Side-chain replacements in a minibinder against an Actinomycetota acyltransferase

Target acyltransferase: MFASFGEGSIICHPTTTIFNERYIEIGRGTMIGPNVALSAGMVPGQNCLTSPVVKIGDRCLIGRGSGIVGHLAIEIGNDVWTGHHVYITDQNHGYENPGIPISQQSQPEAPVTIGDGSWLGHGTVVLPGARIGRHVAVGANSVVIGELPDFSVAVGVPARVIKSWSPERGWQRSSD

Starting minibinder, 79 residues: SIEYSEFEFVGDKAVVLLIDENGNEEKVELDLNEPFTDEDIEKFLRLVRKYLEDEYGEYMSEEDIDDMVEVMENFLRAF

A model of the two together, with the target as the first chain:
């Protein structure tokens, strides 16, 4: 049972990995596509320290084959659309100790936020600590590791802003 | 039916591509450096609606699809 599951929201079949729903909130009118991984914590039955661990707002579309894998906090606003195979996580593996395998190192966490009205292109990866603003378009196959300001277009690995909007000038390329 | 669908930003362009099971392509590119014409928006939204109908029509009512198309229209018109 989800912490909340708003009216008109749908999880398409076939389903894949979905667990610890009691730490996951989904708003109203949101579509979760087929084969989307949607999880809180490391294992089913875990008592998570935060609640919600994953929050998805109203009127979102999470594309086929995507993953939203939360451990600390992933917050997705309203009217967010992702393409297929988008991956969003707030946890990594440590790598700084060369004396032990990476799989055995600590797993640092940092919250992820995605503002209202943003669109993540197919194959985008959103990594721990990413802060995507409102109305941000992220190009296909980008990797977001930092801040993307409101009303911008970003592409690349790592994603860089290539256009921004202001009321004075409208949409402007970031480099002149 | 739609066999393949893609939306992406390629440089300064937003691209939507639909390919049916016979290999027929429908493609719209929107130049992010120019205001979109009403015709450009209408063409793009027609493909978005077709994608939603094919991929999610089993799950989404006509009103649900209308709402999602409106989200995309508002996004495009803010450019």
């Amino acid at each position: 049972m989800f912490a909340s599951f708003g009216e008109g929201s749908i999880i398409c079949h076939p389903t894949t990995t979905i667990f610890n729903e009691r730490y996951i909130e989904i708003g109203r009118g949101t579509m979760i596509g087929p084969n989307v991984a949607l999880s809180a914590g490391m294992v089913p039955g875990q008592n998570c320290l935060t609640s919600p661990v994953v929050k998805i707002g109203d009127r979102c579309l999470i594309g086929r084959g995507s993953g939203i894998v939360g451990h600390l906090a992933i917050e997705i606003g309203n009217d967010v659309w992702t393409g297929h195979h988008v991956y969003i996580t707030d946890q990594n593996h440590g790598y700084e100790n060369p004396g032990i395998p990476i799989s055995q190192q600590s797993q640092p966490e940092a919250p992820v936020t995605i503002g209202d009205g943003s669109w993540l292109g197919h194959g985008t990866v959103v990594l721990p600590g990413a802060r995507i603003g409102r109305h941000v378009a992220v190009g296909a196959n980008s990797v977001v590791i930092g801040e993307l300001p409101d009303f911008s277009v970003a592409v690349g690995v790592p994603a860089r802003v290539i256009k921004s909007w202001s009321p004075e000038r409208g949409w402007q390329r970031s480099s002149d | 039916s739609i066999e393949y669908s893609e939306f992406e930003f390629v440089g300064d362009k937003a691209v939507v591509l639909l390919i049916d099971e016979n290999g027929n392509e429908e493609k719209v590119e929107l130049d992010l450096n120019e205001p979109f014409t009403d015709e450009d928006i209408e063409k793009f939204l027609r493909l978005v609606r077709k994608y939603l109908e094919d991929e999610y029509g089993e799950y989404m009512s006509e009103e649900d699809i209308d709402d999602m198309v409106e989200v995309m229209e508002n996004f495009l018109r803010a450019f």

The target site was built from loops and short strands. The binder's first helix lay against target M31, L61, R64, W81 and H84, and its second helix ran past W81 and W119 toward W171. Its first strand met target W119 and A137 to G139, while its loops reached V153 and K163. All structures and effects on binding here were computed, and none was measured in an experiment.

Trial 1 made the replacement F9→S in the binder's first strand, where the phenylalanine had rested against target A137, V138 and G139. Predicted affinity fell. The serine could not be placed reliably, but it was probably too small and polar to cover this patch. The start remained the working design.

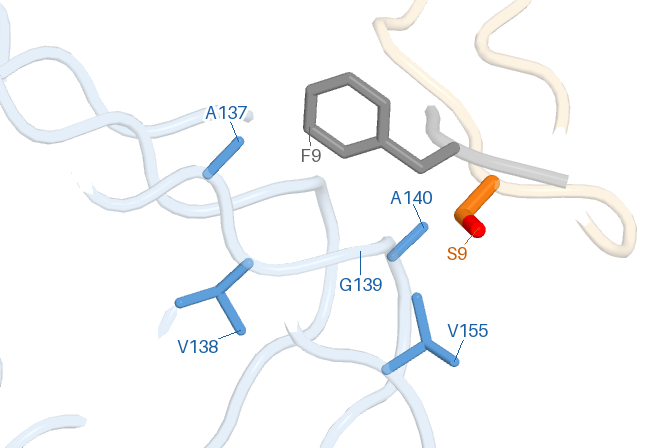
F9→S near target A137, V138 and G139, with the old side chain gray, the new one orange and target residues blue. These views use one predicted model apiece and draw its polar contacts as dashes; some don't hold up in repeat predictions, and the text doesn't count them.

Trial 2 combined E8→D with F9→I. Binder E8 had only grazed target A140, beside the patch under F9. Predicted affinity rose sharply, and both replacements entered the working design. D8 lay against target H122 and hydrogen-bonded to its backbone. I9 covered the same patch as F9, plus target W119, and formed a backbone-to-backbone hydrogen bond with A140. The strand seemed better seated, though this trial could not divide the credit.

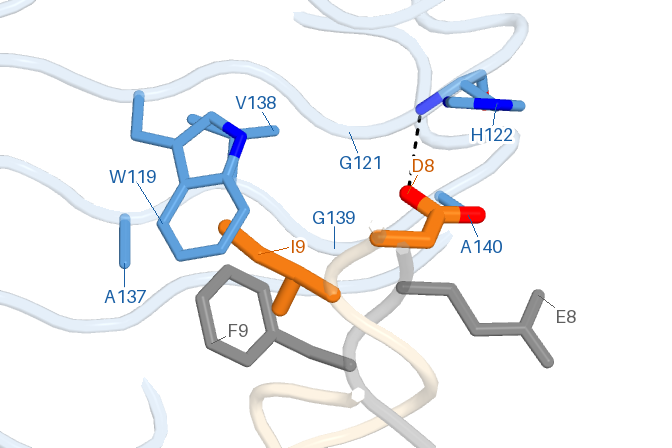
E8→D and F9→I near target W119, H122 and A137 to A140.

In trial 3, D8→Y replaced the aspartate bonded to target H122. The variant was a much poorer predicted binder and was dropped. Tyrosine only brushed target W119 and H122, and binder I9 lost contact with V138. The ring apparently could not reproduce the short carboxylate's hydrogen bond.

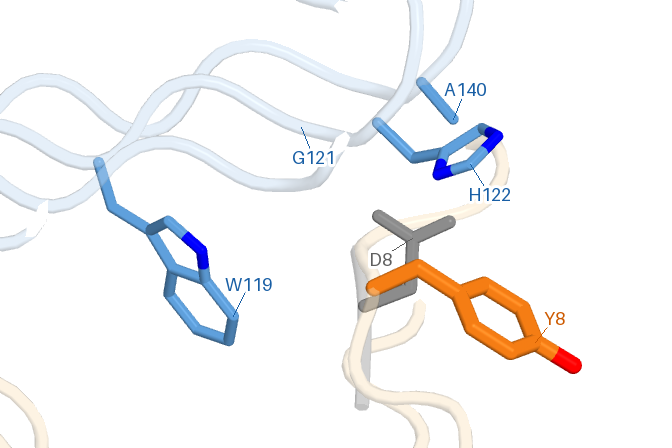
D8→Y near target W119 and H122.

Trial 4 tested F7→L, at a first-strand position touching target W81 and W119. This was predicted to strengthen binding and was kept. Leucine touched the same tryptophans, so the contacts did not explain the gain; a smaller hydrophobic group may simply have fitted more easily.

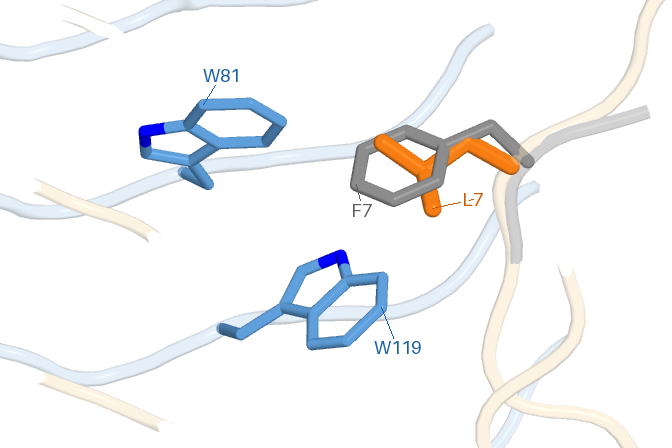
F7→L beside target W81 and W119.

Trial 5, I9→F, restored phenylalanine where isoleucine had covered target W119 and A137 to G139. Predicted affinity fell steeply, so I9 stayed. The ring kept those contacts and the backbone bond and reached target V153, but binder L32 lost V153, which suggested crowding. This comparison isolated the value of isoleucine, whose branched shape also suits a strand.

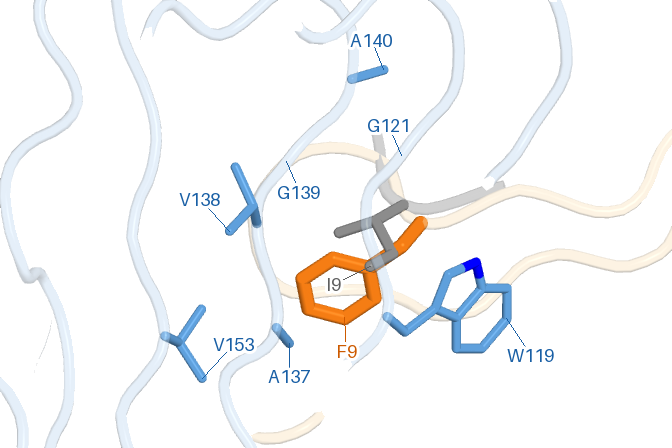
I9→F near target W119, A137 to A140 and V153.

Trial 6 paired the loop replacements N33→D and F79→R. N33 had scarcely reached target K163, while F79 had leaned on H135, V153 and W171. Predicted affinity was about the same, and neither was kept. D33 formed salt bridges with target K163 and R173; R79 hydrogen-bonded to the H135 backbone but left V153. The cost of stripping water from charged groups may have offset the new bonds.

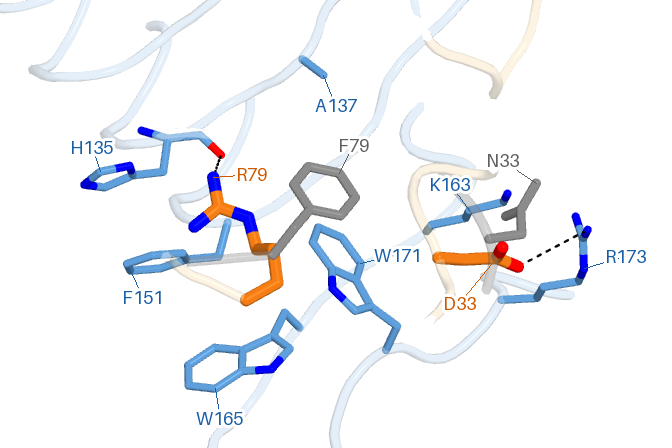
N33→D and F79→R near target H135, K163, W171 and R173.

Trial 7 joined D8→Y, at the contact with target H122, to M72→I in the second helix, where methionine had touched target W81 and W119. The pair was predicted to weaken binding greatly and was discarded. I72 still met both tryptophans, while Y8 lacked the hydrogen bond. Since D8→Y alone had caused a large loss, the part played by M72→I was unclear.

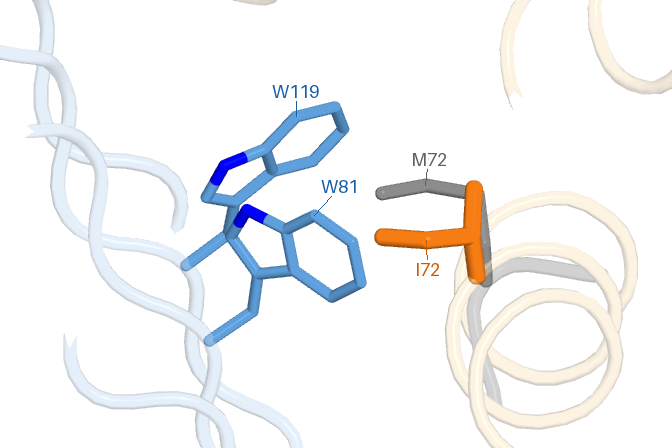
M72→I beside target W81 and W119.

In trial 8, G11→S and L32→S changed binder loops. G11 had skimmed target G139 and V155, and L32 had sat against V153. Predicted affinity fell, and the working design stood. S11 remained marginal, while S32 traded V153 for a hydrogen bond to target K163. The lost hydrophobic contact was a plausible cause, though losing glycine's flexibility could also have mattered.

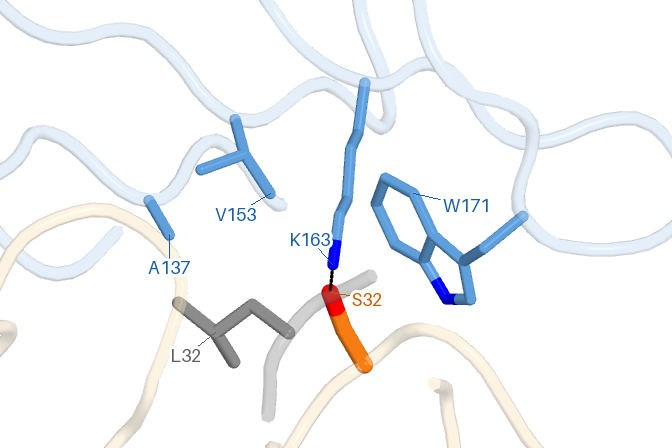
L32→S near target V153 and K163.

Trial 9 made L32→G alone, removing the side chain that met target V153. The result was a far poorer predicted binder, so leucine was retained. Glycine made only glancing contact with target K163 and W171. It probably left a nonpolar surface uncovered and may have loosened the loop.

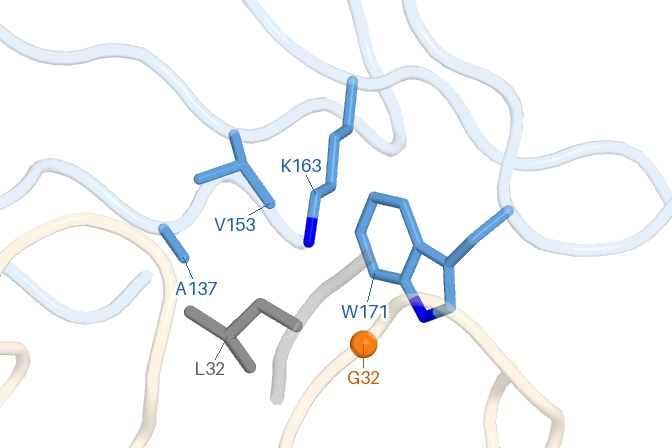
L32→G near target V153, K163 and W171.

Trial 10, M72→V, shortened the residue lying against target W81 and W119. Binding was predicted to weaken, and methionine stayed. Valine still touched both, but binder I9 lost target A137 and G139, and binder A14 lost W119. A short, branched residue, less suited to a helix, may have shifted how the neighbouring strands sat.

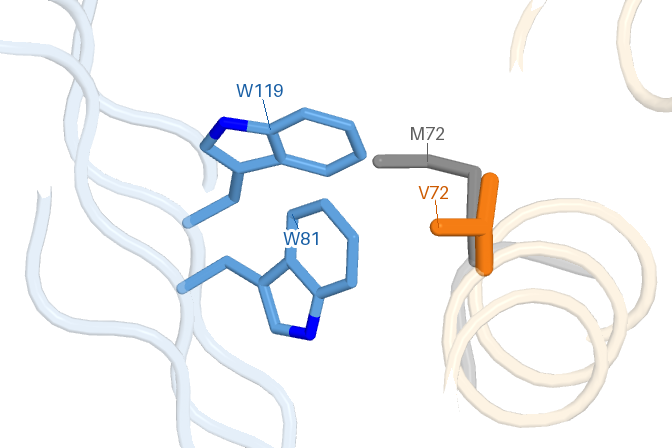
M72→V beside target W81 and W119.

Trial 11 used D8→L to exchange the hydrogen-bond partner of target H122 for a nonpolar residue of similar size. Predicted affinity fell a long way, and D8 was kept. Leucine still touched H122 but could not bond to its backbone. Together with the tyrosine result, this suggested that the polar interaction mattered more than filling the space.

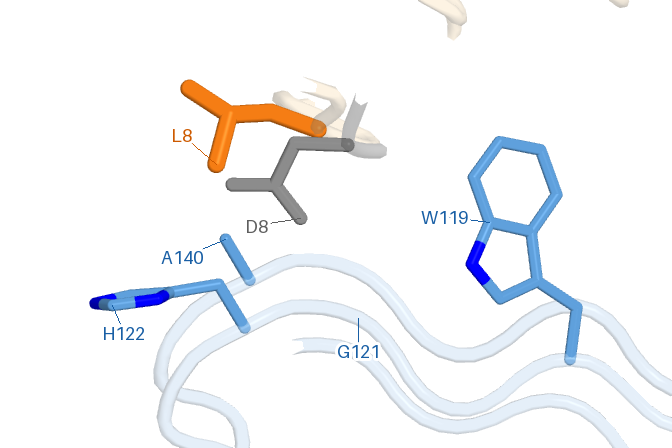
D8→L near target G121 and H122.

In trial 12, L32→Y put an aromatic ring at the contact with target V153. Predicted affinity hardly moved, and the working design was unchanged. Tyrosine held V153 and added target W171, so covering V153 seemed to be enough.

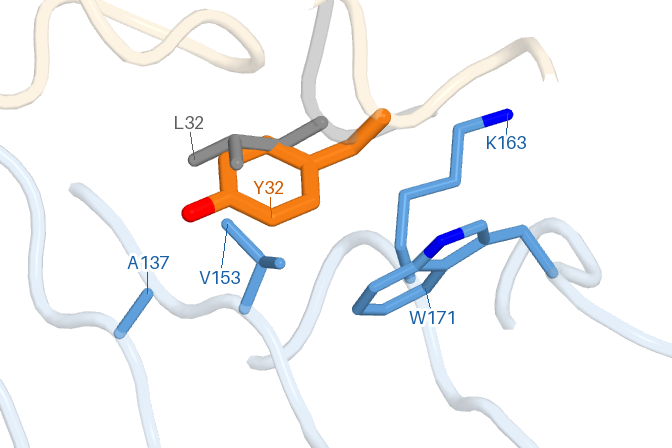
L32→Y near target V153 and W171.

Trial 13 made D64→M in the second helix, where aspartate had only just reached target I10. This gave a better predicted binder, which became the working design. Methionine settled against target I10 and G29, and its long nonpolar chain probably suited that surface better than a charge did. Elsewhere, binder N33 gained a backbone hydrogen bond to target K163, while binder M68 and V71 lost touch with W81.

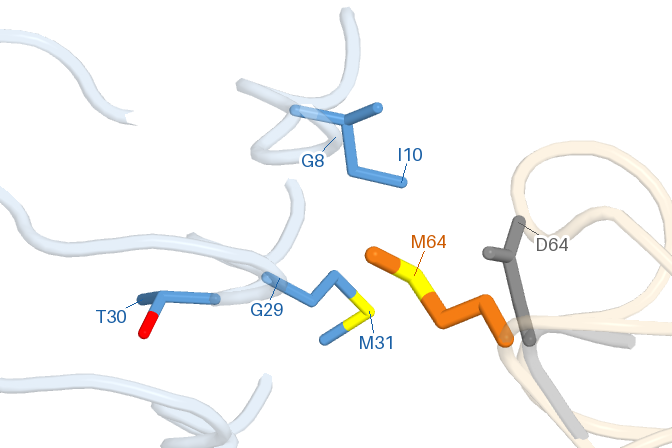
D64→M near target I10 and G29.

Trial 14 tested F79→M at the binder's C terminus, where the ring had rested on target V153 and W171. Predicted binding stayed about level, and F79 remained. Methionine touched target H135 and W171, which suggested that another sizeable hydrophobic group could serve here.

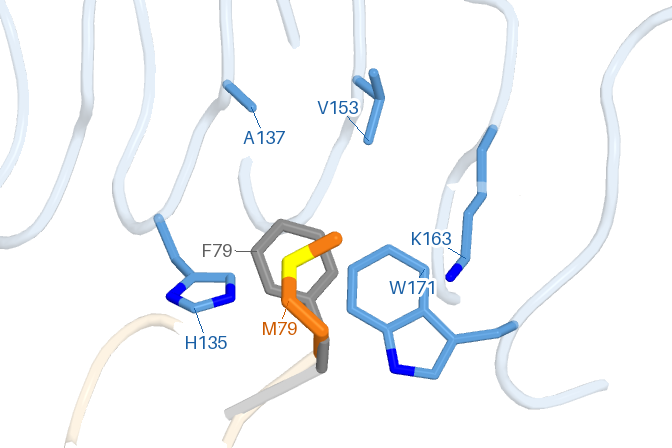
F79→M near target H135, V153 and W171.

Trial 15, L32→F, replaced a leucine that touched target V153 and now hydrogen-bonded through its backbone to K163. There was little change in predicted affinity, and the replacement was not adopted. Phenylalanine preserved both interactions and added target A137, while binder F79 lost V153. The added bulk seemed mainly to redistribute contact.

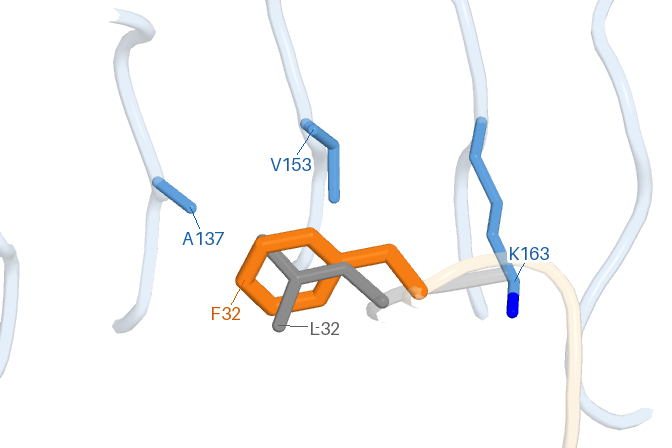
L32→F near target A137, V153 and K163.

Trial 16 combined D8→L and F79→D, altering the residues that met target H122 and target V153 and W171, respectively. Predicted affinity fell, and both were set aside. L8 merely grazed W119 and H122, and D79 found no stable partner. The missing hydrogen bond at position 8 could have accounted for the decline, so the effect of D79 remained unresolved.

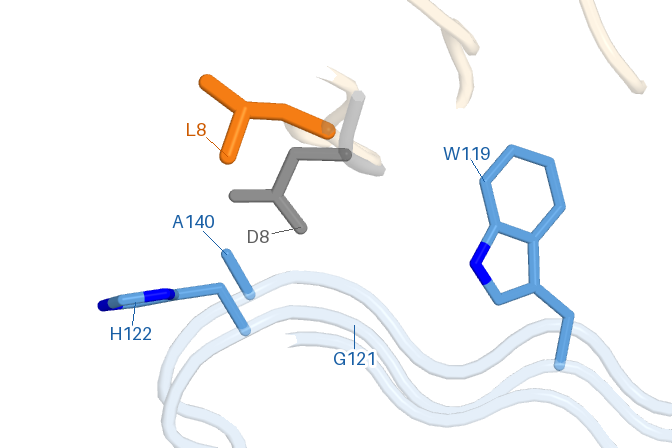
D8→L near target W119 and H122.

In trial 17, D12→Q removed the charge from a binder loop residue lying against target I162. The variant was about as good a predicted binder, and D12 stayed. Glutamine lightly brushed target V155 and I162, implying that the original contact contributed little.

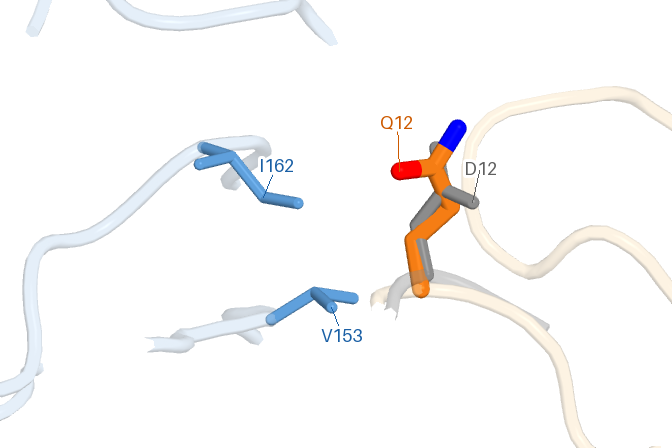
D12→Q near target V153 and I162.

Trial 18 made I9→Y, where isoleucine had fitted against target W119 and A137 to G139. It was predicted to weaken binding severely and was dropped. Like phenylalanine, tyrosine kept these contacts and the A140 backbone bond and extended to target V153. The contacts alone did not explain the loss, but both rings were probably too bulky.

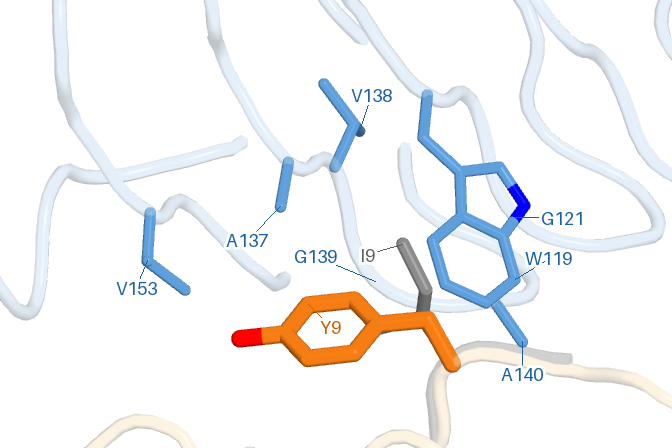
I9→Y near target W119, A137 to A140 and V153.

The best design overall was that of trial 13, carrying F7→L, E8→D, F9→I and D64→M. It was a far better predicted binder than the start, with a confidently modelled interface.

Final sequence: SIEYSELDIVGDKAVVLLIDENGNEEKVELDLNEPFTDEDIEKFLRLVRKYLEDEYGEYMSEEMIDDMVEVMENFLRAF

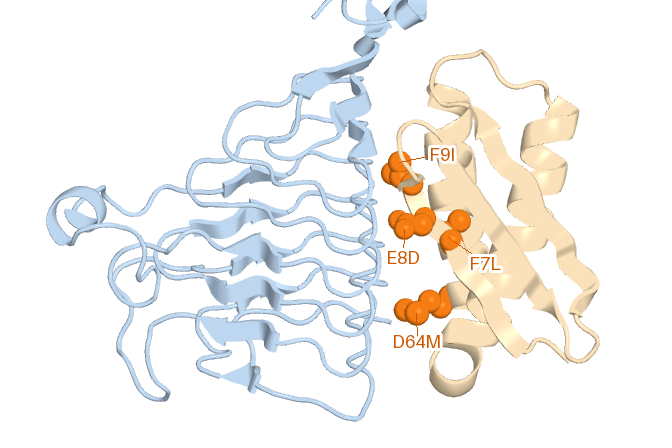
The whole final complex, with the target pale blue, the binder pale orange and side chains that differ from the start as orange spheres.

Against this target, the predictions favored a closely fitted first strand: leucine at binder position 7 against target W81 and W119, aspartate at 8 to bond with the H122 backbone, and isoleucine at 9 over A137 to G139. They also favored a large hydrophobic residue at binder position 32 (leucine, phenylalanine or tyrosine) on target V153, methionine at 64 against I10 and G29, and methionine at 72 against W81 and W119. Binder Y51, E55, Y56, Y59 and F75 also lined the interface but were never varied, while positions 12, 33 and 79 tolerated some change without gain.

The predictions disfavored leucine or tyrosine at binder position 8, serine or an aromatic ring at 9, glycine and probably serine at 32, and valine at 72. Extra contacts or salt bridges did not by themselves raise predicted affinity; the gains appeared to come from matching side-chain size and polarity to the local surface.